Student: A glutamate on one strand of the target meets an arginine and a serine from different binder loops. The target is a UPF0033 domain-containing protein from Betaproteobacteria, and the binder is a nanobody, numbered sequentially along its chain.

Target sequence: MSENPIEVELDAIGQKCPMPLLSTKKALRNIEKGQILKIIATDKNAVKDLKAFCEYTDHEFIDDRSENETFIIRILKG

Starting nanobody: QVQLQESGGGLVQPGGSLRLSCAASGSISRILLMGWYRQTPGNQRELVATITSKGVANYADSLKGRFTISRENAENTVYLQMNSLKPEDTAIYYCKYLIKDRSGRLAGYWGQGTQVTVSS

What surrounds that glutamate?

Tutor: It is Glu60, on a surface of strands and loops that mixes charged residues with the nonpolar Ile36, Ile62 and Leu76. All structures and binding outcomes here are computational predictions, not measurements. Each candidate is compared with the reference, the best design so far, initially the starting nanobody.

Student: What happens with S53P and A107S?

Tutor: This candidate is predicted to bind far worse, with no reliable pose. Ser53 in CDR2 hydrogen-bonds to the target's Glu60, while Ala107 in CDR3 has no stable contact. Proline lacks both a hydroxyl and a backbone NH, which may matter, but the two mutations cannot be separated.

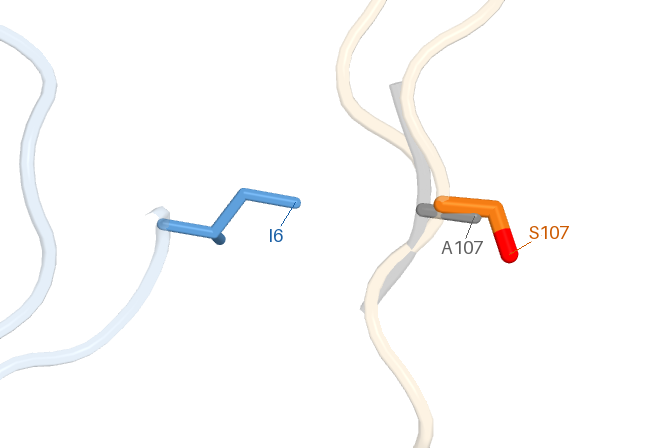
A107S near target Ile6, overlaid on the reference pose, with the old side chain gray, the new one orange and target residues blue. Throughout, dashed lines are the polar contacts of just the one model drawn; some don't hold up in repeat predictions, and the text doesn't count them.

Student: And L32I with L33F, in CDR1?

Tutor: The modelled interface deteriorates sharply. Leu32 rests against the target's Ile62, and Leu33 against its Gly34 and Leu76. Both replacements remain hydrophobic, yet no convincing complex forms, suggesting that shape matters here.

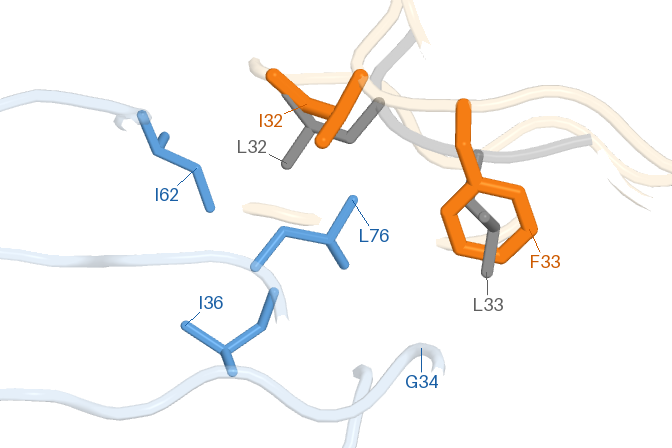
L32I and L33F with target Gly34, Ile36, Ile62 and Leu76.

Student: What about N58Y?

Tutor: It scores far below the reference. Asn58 in CDR2 lies against the target's Lys33. Aromatic rings can pack well along lysines, but this candidate has no dependable pose, so the ring may be too large.

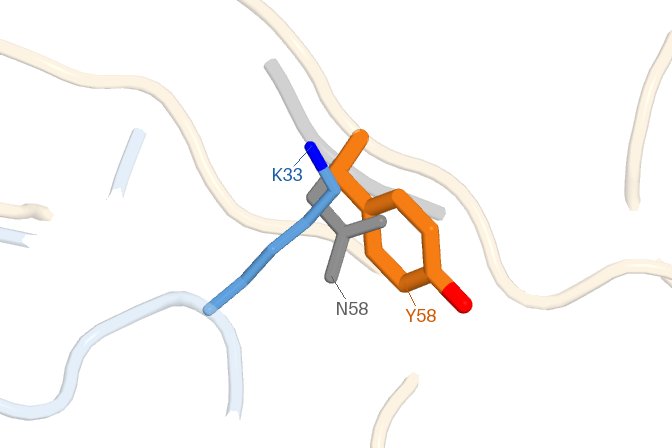
N58Y beside target Lys33.

Student: How do S53I and L106I fare?

Tutor: They are predicted to bind worse. Ile53 only grazes the target's Glu60, where serine made a hydrogen bond, and the binder's Lys54 loses its bond to the backbone of target Thr57. In CDR3, Ile106 keeps leucine's contact with target Arg74 and adds Ile36. The lost polar bonds plausibly outweigh that gain.

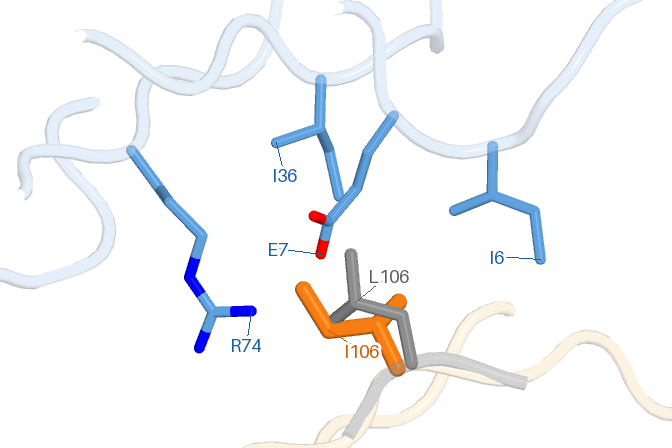
L106I among target Ile6, Glu7, Ile36 and Arg74.

Student: Suppose CDR3 takes L98V and L106F?

Tutor: The candidate falls far below the reference and cannot be placed reliably. Leu98 packs against the target's Ile36, and Leu106 against its Arg74. Valine may fall short, or phenylalanine may crowd the surface; either could be responsible.

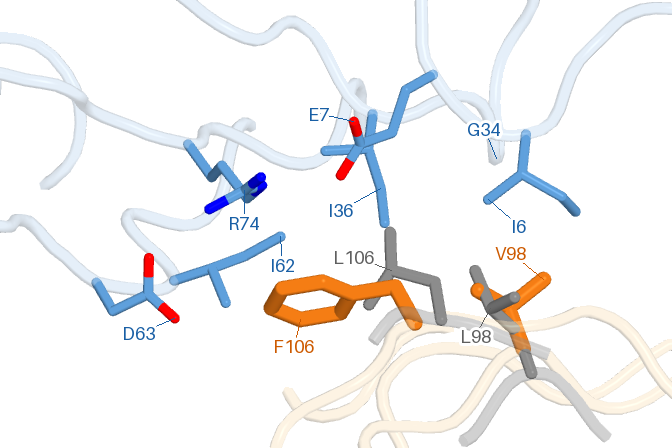
L98V and L106F with target Ile6, Glu7, Gly34, Ile36, Ile62, Asp63 and Arg74.

Student: What do L32N and K100R do?

Tutor: Predicted binding is much worse, and the pose becomes uncertain. Asparagine puts a polar amide where Leu32 covers the target's Ile62. Arginine retains the charge that Lys100, in CDR3, uses in a salt bridge to target Asp63, but changes its geometry. Neither can be blamed alone.

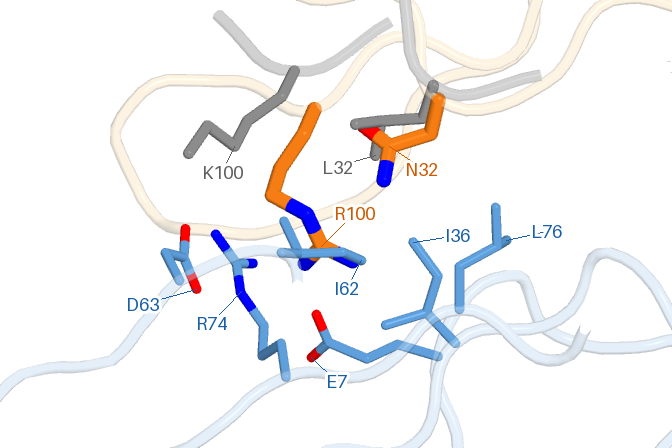
L32N and K100R overlaid on the reference pose, with target Glu7, Ile36, Ile62, Asp63, Arg74 and Leu76.

Student: And V56P?

Tutor: The modelled interface deteriorates. Proline in this CDR2 position packs against the target's Asp58 just as valine does, and the binder's Leu106 even gains contact with target Glu7. The contacts do not explain the decline, though proline might constrain the loop unfavorably.

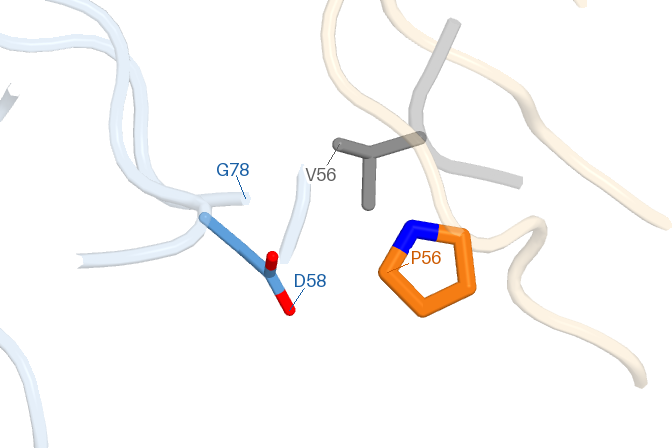
V56P near target Asp58 and Gly78.

Student: How does L106D compare?

Tutor: It is predicted to bind far worse, with no trustworthy pose. Aspartate might seem a natural partner for the target's Arg74, but Leu106 meets that residue through packing. The position probably needs nonpolar surface more than an opposite charge.

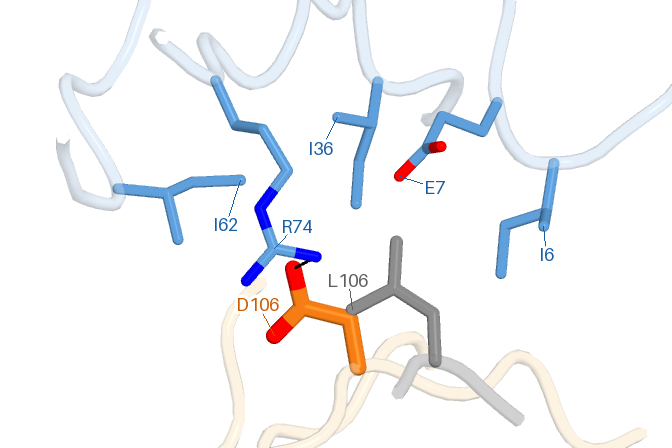
L106D with target Ile6, Glu7, Ile36, Ile62 and Arg74.

Student: What comes of R30W and S53G?

Tutor: The pair scores about level with the reference, which stays. Arg30 in CDR1 forms a salt bridge with the target's Glu60 and a hydrogen bond to its Ile62 backbone; tryptophan makes no lasting contact. However, the binder's Gly53 and Lys54 now bond to Glu60 through their backbones, perhaps compensating for the loss of the arginine and the serine hydroxyl.

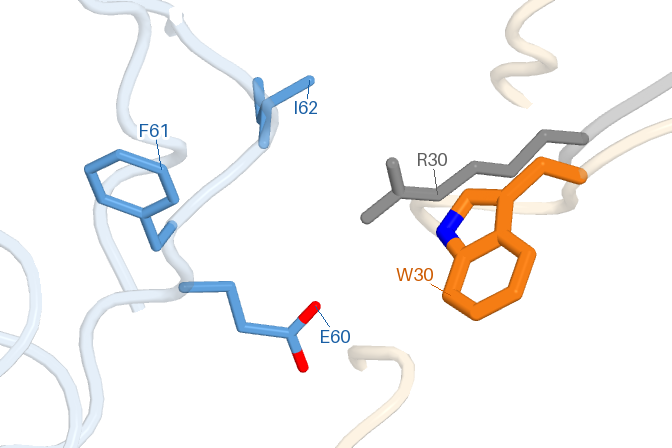
R30W beside target Glu60, Phe61 and Ile62.

Student: What about T52Y?

Tutor: The modelled interface deteriorates greatly. Thr52 in CDR2 only brushes the target's Glu60, Leu76 and Gly78, and with tyrosine no credible pose emerges. Light contact evidently need not mean room for a ring.

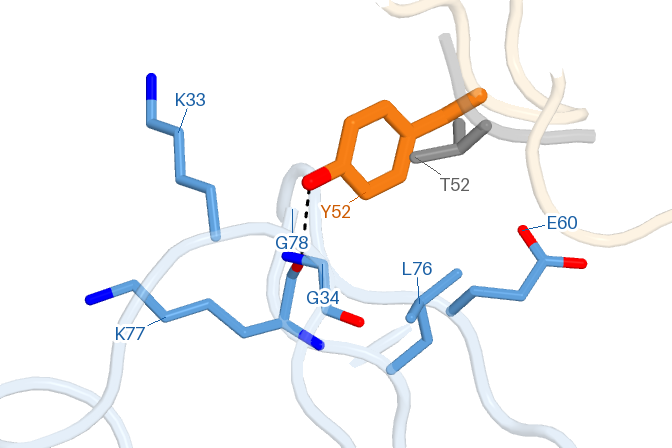
T52Y with target Lys33, Gly34, Glu60, Leu76, Lys77 and Gly78.

Student: And K100I?

Tutor: That scores far below the reference. The salt bridge to the target's Asp63 disappears, and isoleucine merely skims Ile62 and Asp63. A short nonpolar side chain seems unable to replace lysine's reach and charge.

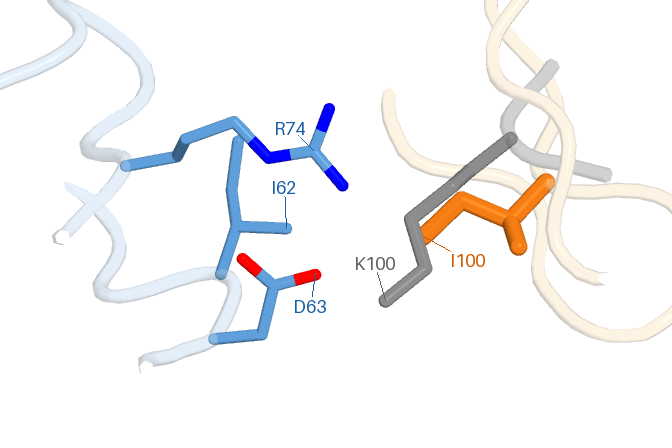
K100I near target Ile62, Asp63 and Arg74.

Student: How about K100E?

Tutor: It too is predicted to bind far worse, now without a settled pose. Glutamate brings negative charge toward the target's Asp63, likely turning attraction into repulsion. Both single mutations point to the value of that salt bridge.

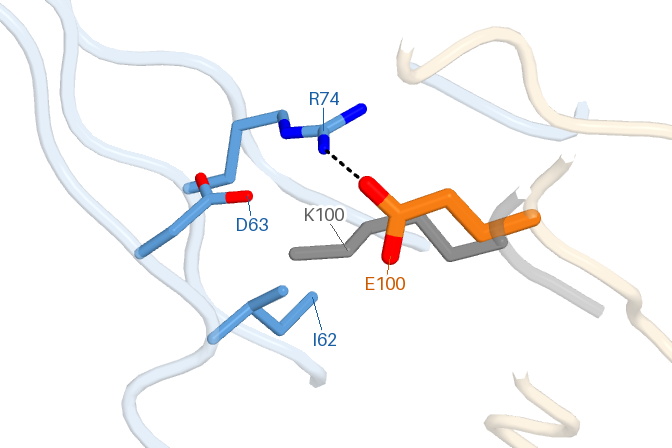
K100E near target Ile62, Asp63 and Arg74.

Student: What happens with L33H and N58W?

Tutor: The candidate scores far lower and has no reliable placement. Histidine puts a polar ring where Leu33 meets the target's Gly34 and Leu76, while tryptophan adds bulk where Asn58 meets its Lys33. Crowding would agree with N58Y, although either mutation could contribute.

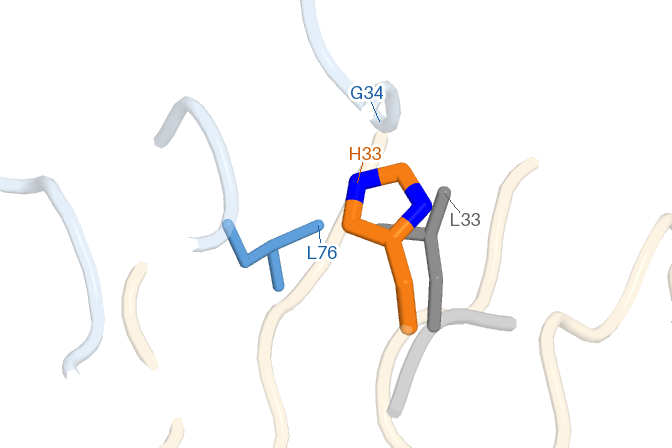
L33H beside target Gly34 and Leu76.

Student: And L33F alone?

Tutor: Predicted binding is far worse, again with an uncertain pose. This mutation is therefore enough to do the damage without L32I. Leucine lies against the target's Gly34, essentially bare backbone, and Leu76, where a rigid ring probably cannot fit.

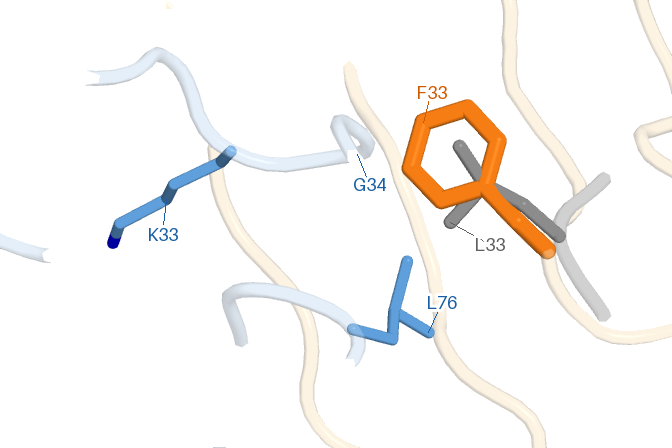
L33F with target Lys33, Gly34 and Leu76.

Student: What does A57I do?

Tutor: The modelled interface improves, and this candidate becomes the reference. Ala57 in CDR2 has no stable target contact, and isoleucine only just reaches the target's Lys33. Its binder neighbor Val56 gains packing against target Gly78, so the benefit may be indirect, through the loop's positioning.

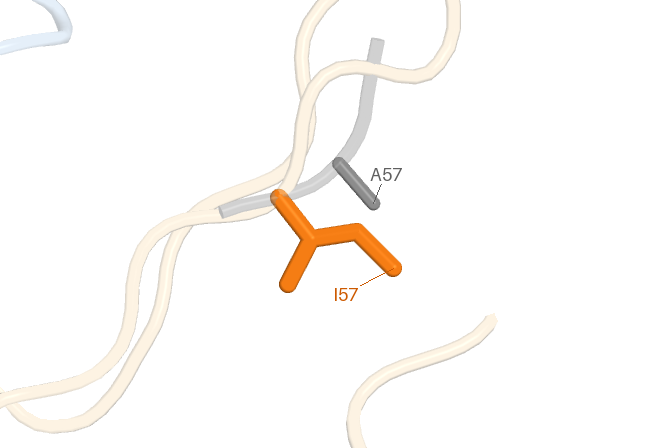
A57I, with no target residue close enough to be drawn.

Student: With A57I in place, what about K96Y and A107V?

Tutor: The pair scores above the reference and replaces it. In CDR3, Lys96 grazes the target's Glu3, while tyrosine grazes both Glu3 and Pro5. Val107, like alanine, lightly touches target Ser2, Glu3 and Pro5. The clearer gains are elsewhere: the binder's Lys100 packs against target Asp63, Leu106 against Ile36, and the Gly104 backbone bonds to Arg74. CDR3 may sit better, but neither mutation can take the credit alone.

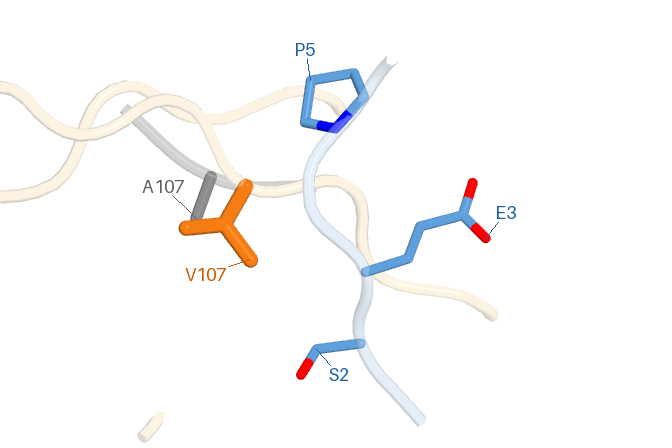
A107V beside target Ser2, Glu3 and Pro5.

Student: And K54N with G104W on that reference?

Tutor: They are predicted to bind far worse, leaving no dependable pose. Lys54 in CDR2 hydrogen-bonds to the backbone of target Cys54, Thr57 and His59, and packs against His59 and Glu60. Asparagine is shorter and uncharged, so it probably cannot do the same. Tryptophan might also distort CDR3 where Gly104 bonds to target Arg74.

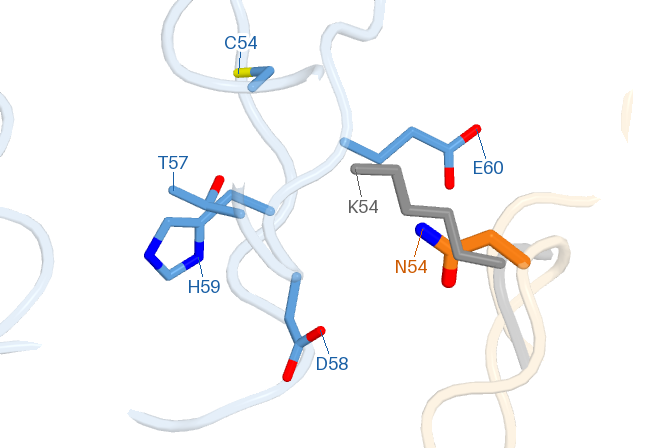
K54N overlaid on the reference pose, with target Cys54, Thr57, Asp58, His59 and Glu60.

Student: Which design comes out best overall?

Tutor: The one carrying A57I, K96Y and A107V. It is predicted to bind far better than the starting nanobody, with a confidently modelled interface.

Final nanobody: QVQLQESGGGLVQPGGSLRLSCAASGSISRILLMGWYRQTPGNQRELVATITSKGVINYADSLKGRFTISRENAENTVYLQMNSLKPEDTAIYYCYYLIKDRSGRLVGYWGQGTQVTVSS

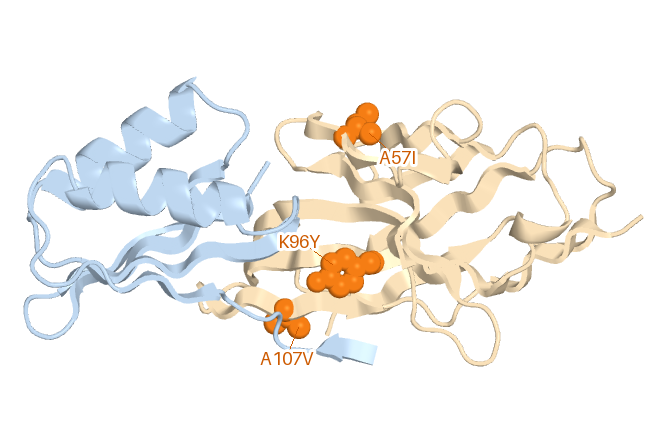
The final complex, with the target pale blue, the binder pale orange and side chains differing from the start as orange spheres.

Student: So what does this target want from a binder?

Tutor: The predictions favor a long, positive side chain at binder position 100 for target Asp63. They also support keeping Lys54 against the backbone of target Cys54, Thr57 and His59, though it is never changed alone. Target Glu60 takes hydrogen bonds from the binder's Arg30 and Ser53, but backbone bonds around a glycine at 53 appear able to substitute.

The favored packing comes from binder leucines: 32 on target Ile62, 33 on Gly34, 98 on Pro5 and Ile36, and 106 on Pro5, Ile36, Ile62 and Arg74. Modest side chains suit CDR2, with Thr52 on target Leu76, Val56 on Asp58 and Gly78, and Asn58 on Lys33. In the final model, the binder's Gly104 bonds to target Arg74, while Gly108, Tyr109 and framework Trp110 engage the target's N-terminus, Met1 to Glu3.

The predicted gains come at the margins, from Ile57 and from Tyr96 with Val107. The predictions disfavor rings at binder positions 33, 52 and 58, proline at 56, an acidic residue at 100 or 106, and giving up the positive charge at 100.